User: How does a binder grip a site made of small hydrophobic side chains and tryptophans, bordered by acidic residues? The target is a DUF952 domain-containing protein from Actinomycetes.

Target sequence: MQIFHLARAADWQAAQASGAYTTSTRTASLAEEGFIHASTAEQLDGTARRFYSDETAPLVVLVLDDAVIEAAGTTVRHEAASDSQSYPHIFGAIDPAWVLDARPARFDGTGALRY

Starting minibinder: NAAAALSPAERKLRLLRRLAARLEATSDPEQREKIIRAMERVLGFKFRGGPEEVEAVLRELRQ

A model of the two together, with the target as the first chain:
């Protein structure tokens, strides 16, 4: 299924240069968390408002596919969180080649994520 | 860093080549089917020609 990672545009640009995206949240790396946080389409707006509503740097939504990532050799698990939803977790660095689309994102006047 | 600026088309091609390499290295039919379906998701179409079409795509990717 498609899964989505909300990223700072600078981190996505750095990952294209280095060949690996290793940021899990604004405050934690892959190394610190053990996985990279992602969202389903239905979860993305809530995640963005909850954790990024005060972000002033340019944002990008990385469009991924858990079956494609698994086929490329990295595990993706949908794991339960404290809000009783299961969120996709990527157990490895994101190879920039896995990114099917990189969509500029911003919050509109209602606070909804546009991408 | 010249390698940093892969176009969307170049990223797609690199991903397809990785999936193709994994497909050629995998003998388990279930795993092979998963890799083939992942390639279809990246290409945006289904292999309707069966094994011959898959092999034709693999030959193109080896270029």

Model: It has to cover nonpolar surface while accommodating nearby charge. Here, two binder helices lie across the target's V68, A71, A72, A97 and W98, with arginines reaching its D65 and D95. Every structure and binding outcome discussed here is computed rather than measured.

User: What does A4M/R22D/R41K do to the binder?

Model: A4 grazes target Q16 and A17, R22 hydrogen-bonds to target A71's backbone, and R41 forms a salt bridge with target D65. The variant ranks far lower than its parent, the starting design. No reliable pose emerges, but aspartate probably cannot replace R22 as a hydrogen-bond donor.

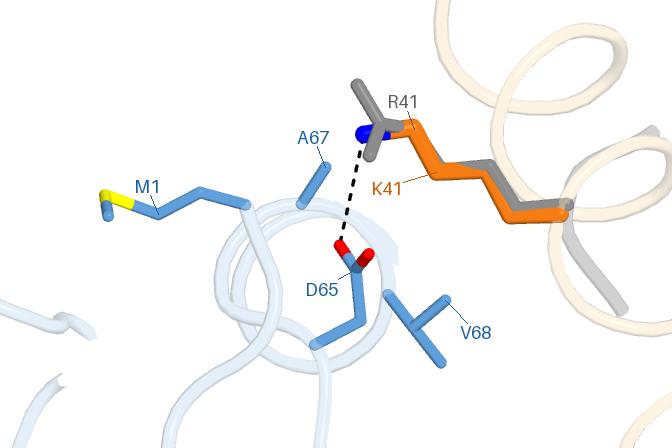
R41K, with the old side chain gray, the new one orange, and target D65, A67 and V68 blue. The close-ups each come from a single predicted structure, whose polar contacts are dashed; the description keeps to bonds found in a majority of the models.

User: And A4D/R11K/R41K?

Model: Besides A4 and R41, this changes R11, which rests against target W12 and A97. It is expected to reduce affinity. Its placement is uncertain, and although both variants share R41K, neither isolates that substitution.

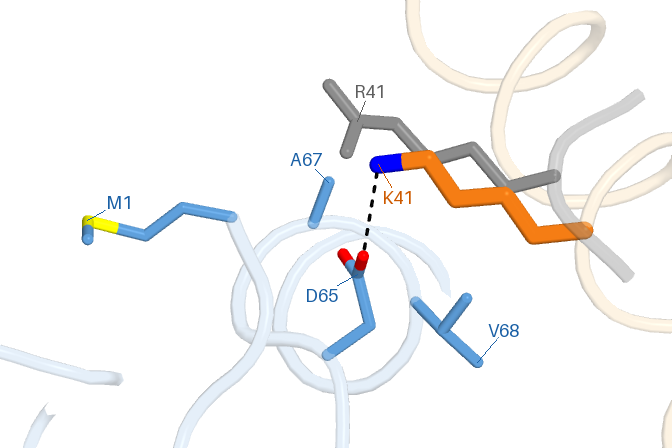
R41K beside target D65, A67 and V68.

User: What about V42Y alone?

Model: V42 touches target V68. The substitution is computed to be strongly unfavorable. There is no dependable pose, perhaps because tyrosine is too bulky here.

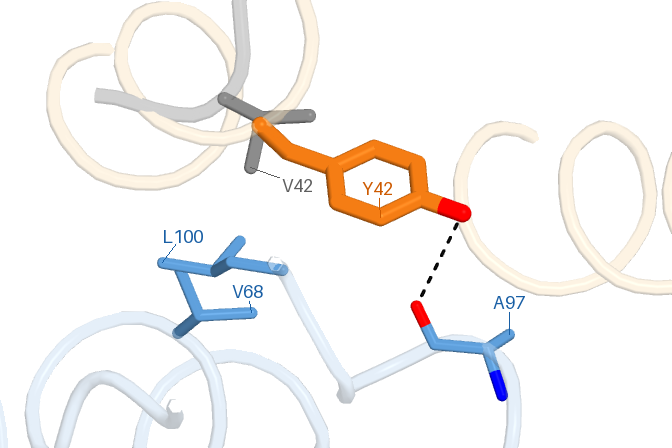
V42Y near target V68, A97 and L100.

User: How does L19F/V42Y/F45Y fare?

Model: L19 contacts target A71 and A72, V42 meets target V68, and F45 has no stable partner. This variant ranks higher and becomes the parent. F19 adds target V68 to its position's contacts, while Y42 reaches target V68, A97 and L100 and hydrogen-bonds to A97's backbone. Y45 stays unengaged. Since V42Y alone is unfavorable, its companions probably matter, though their shares are unresolved.

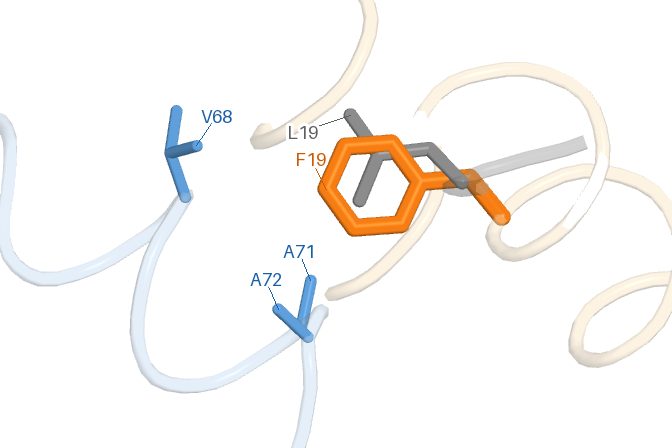
L19F with target V68, A71 and A72.

User: What follows from Y42L?

Model: Y42 holds that backbone bond and the packing around it. Replacing it is expected to enhance affinity greatly, and L42 is carried forward. Leucine touches only target V68, but the binder shifts, bringing its P8, L15 and K34 against target D101, V68 and A71, respectively. A smaller side chain may let the helices seat better, outweighing the lost bond.

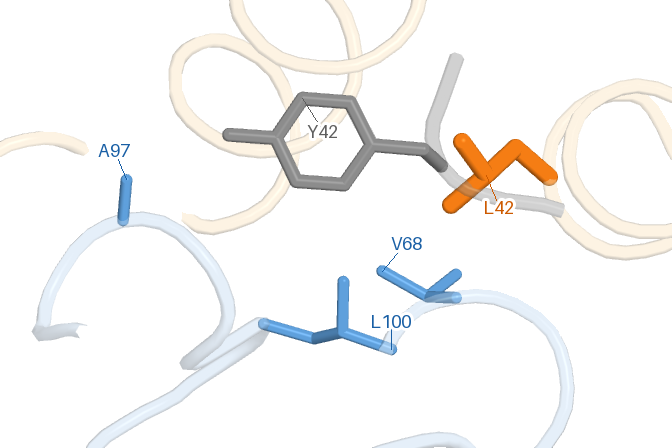
Y42L near target V68, A97 and L100.

User: What about E53Y?

Model: E53, in the third helix, has no lasting target contact. The variant ranks far lower. Y53 makes none either, yet the pose moves and binder L15 loses target V68 and W98. Direct contacts do not explain this shift.

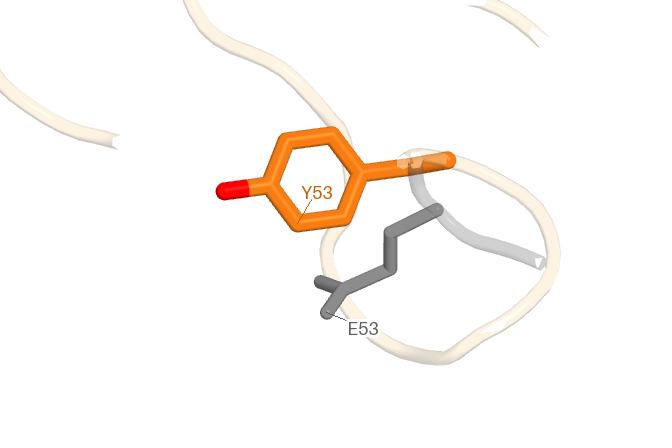
E53Y, with no target residue close enough to draw.

User: And L15Y?

Model: L15, in the first helix, nestles against target V68, A97 and W98. This variant is expected to be a much weaker binder. Y15 hydrogen-bonds to target D95 and W98, but in the altered pose neither it nor binder F19 touches target V68. The polar gains apparently cannot repay the lost hydrophobic packing.

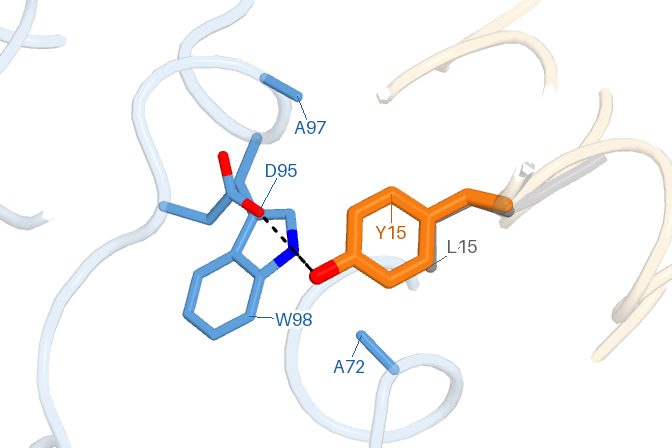
L15Y with target A72, D95, A97 and W98, the old binder overlaid on the new pose.

User: What does R14E do?

Model: In this parent, R14 has no persistent target partner. The charge reversal is computed to be highly unfavorable. E14 also lacks a partner, so contacts offer no explanation, though repulsion from the acidic site is plausible.

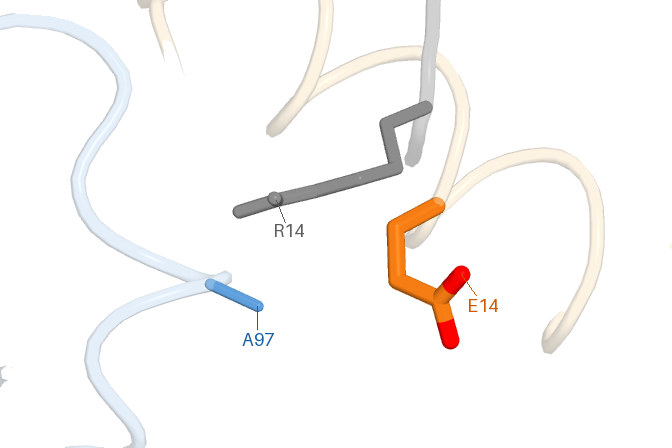
R14E near target A97.

User: How about R41H?

Model: R41, in the second helix, now pairs with target D65 and D66 and leans on A67. Histidine is expected to reduce affinity sharply. No clear binding mode emerges; a shorter, mostly neutral side chain probably cannot sustain those salt bridges.

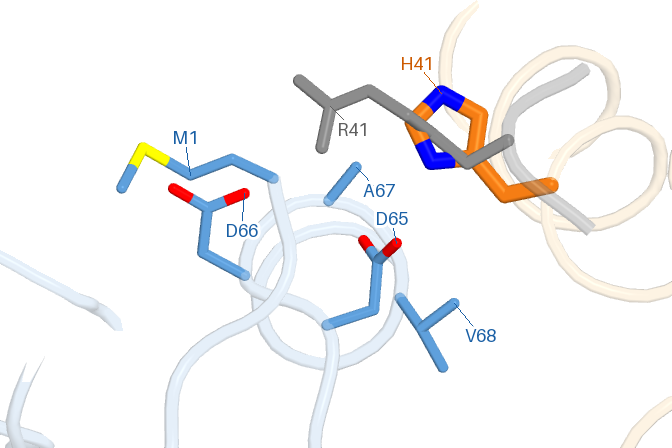
R41H beside target D65, D66 and A67.

User: What happens on reverting with F19L?

Model: F19 covers target V68 and A71. The reversion ranks far lower and has no trustworthy pose. This isolates phenylalanine's value in the current parent, where its broad ring likely spans the small target side chains better than leucine does.

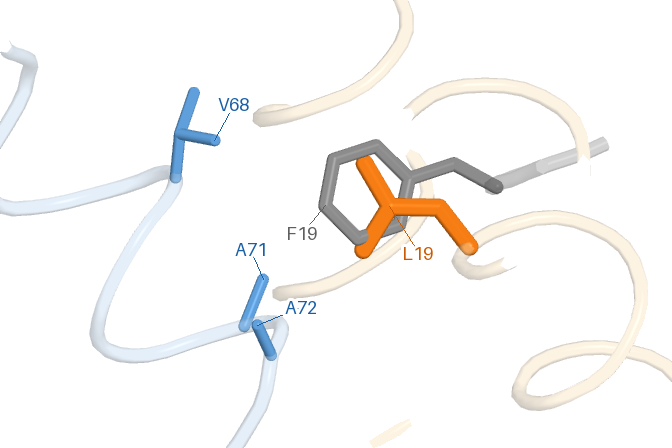
F19L with target V68, A71 and A72.

User: And A3L?

Model: A3, in the N-terminal loop, does not consistently reach the target. The substitution is computed to be favorable and joins the parent. L3 settles against target P96, suggesting that the longer side chain extends the hydrophobic interface at its edge.

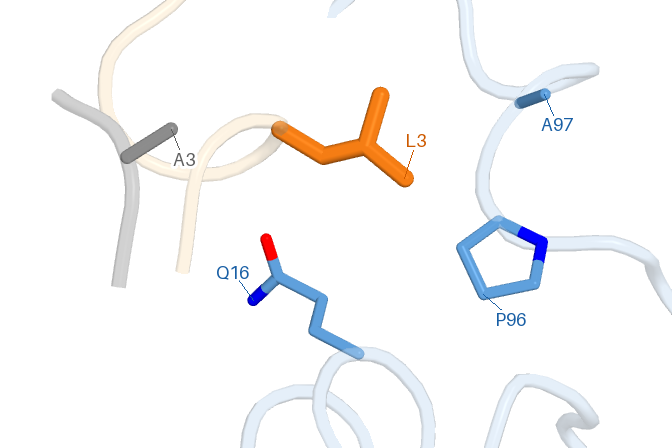
A3L near target Q16, P96 and A97, the old binder overlaid on the new pose.

User: How does L42Y behave in this background?

Model: L42 sits against target V68. Tyrosine is expected to make a much weaker binder. The pose is unresolved, again consistent with excess bulk at this position.

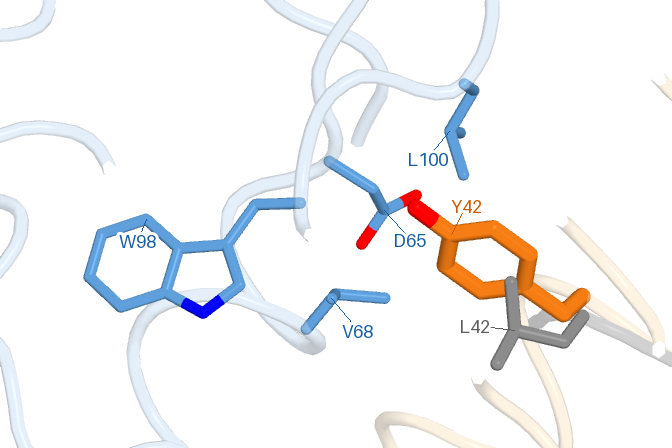
L42Y overlaid on the earlier pose, near target V68, W98 and L100.

User: And combined, as L42Y/E53Y/E60A?

Model: L42 meets target V68, while the third helix's E53 and E60 lack stable target contacts. The combination ranks far lower. Y42 regains its bond to target A97's backbone, but the binder moves: its P8 leaves target D101, its R11 loses a backbone bond to target V99, and its L15 leaves target V68. That rearrangement may be the cost, and both tyrosine substitutions are also unfavorable separately.

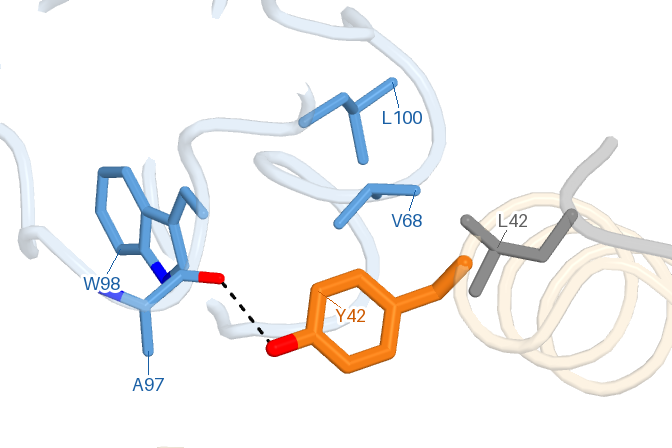
L42Y with target V68, A97, W98 and L100.

User: What about L3K/L15I/R41W?

Model: L3 touches target P96, L15 contacts target V68 and W98, and R41 bridges target D65 and D66. A large reduction in affinity is expected. With no settled pose, the cause is uncertain, although tryptophan cannot form salt bridges and the other substitutions may disturb nonpolar packing.

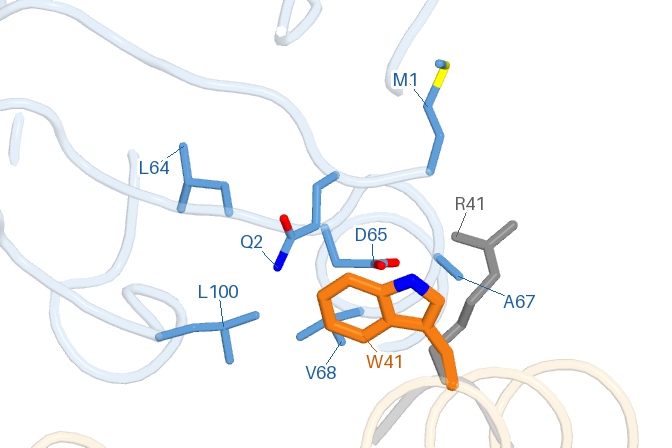
R41W overlaid on the earlier pose, near target D65, A67 and V68.

User: How does N1S/A4L/A38F compare?

Model: N1 and A4 hydrogen-bond with target Q16, and A38 lies against target V68. The set is computed to be strongly unfavorable. The binder cannot be placed reliably; F38 may crowd the target helix, but the loop changes could also contribute.

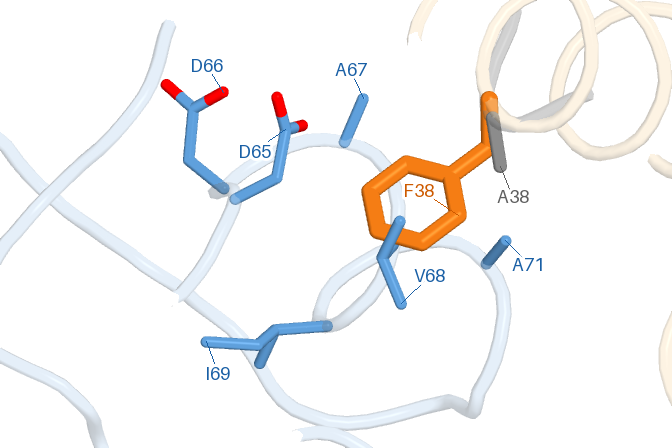
A38F overlaid on the earlier pose, near target A67, V68 and A71.

User: And L15S/R18I/R41Y?

Model: L15 covers target V68 and W98, R18 pairs with target D95, and R41 with target D65 and D66. This variant ranks far below the parent. No convincing pose appears, plausibly because a hydrophobic contact and salt bridges on both flanks are removed together.

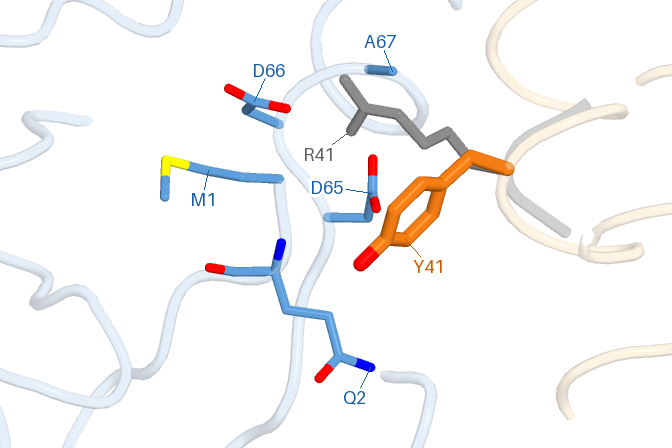
R41Y overlaid on the earlier pose, near target D65, D66 and A67.

User: Which design ranks highest overall?

Model: The one carrying A3L/L19F/V42L/F45Y relative to the start. It is expected to be a much stronger binder than the starting design, and its interface is predicted with confidence.

Final sequence: NALAALSPAERKLRLLRRFAARLEATSDPEQREKIIRAMERLLGYKFRGGPEEVEAVLRELRQ

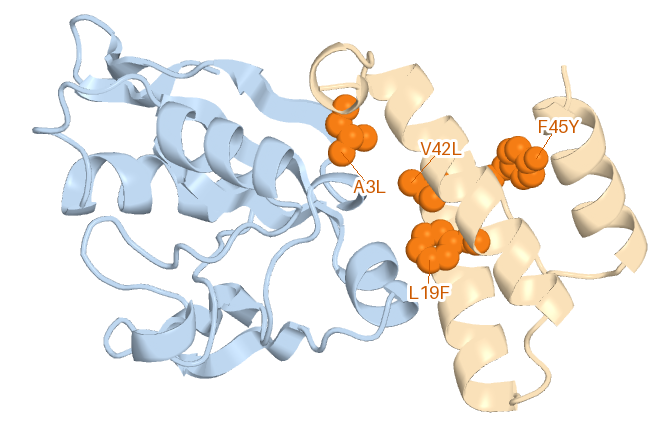
The final complex, with the target pale blue, the binder pale orange, and side chains that differ from the start as orange spheres.

User: So what does this target want from a binder?

Model: The predictions favor a closely fitted hydrophobic cluster around target V68: leucine at binder positions 15 and 42, phenylalanine at 19, and probably a small residue at 38. Leucine at binder position 3 extends the coverage to target P96. The contribution of binder Y45 is never isolated.

Around that cluster, they favor long, positively charged side chains. Binder R41 pairs with target D65 and D66, and binder R18 with target D95, while binder R11 and R22 donate hydrogen bonds to the target backbone at V99 and A71. Of these arginines, only R41 is changed on its own, so the case for the others is less direct.

They disfavor tyrosine in place of leucine at binder positions 15 and 42, even when it adds hydrogen bonds, and every variant that replaces R41 ranks lower. R14E and E53Y are also computed to be costly, so a position without a target contact is not necessarily free to change.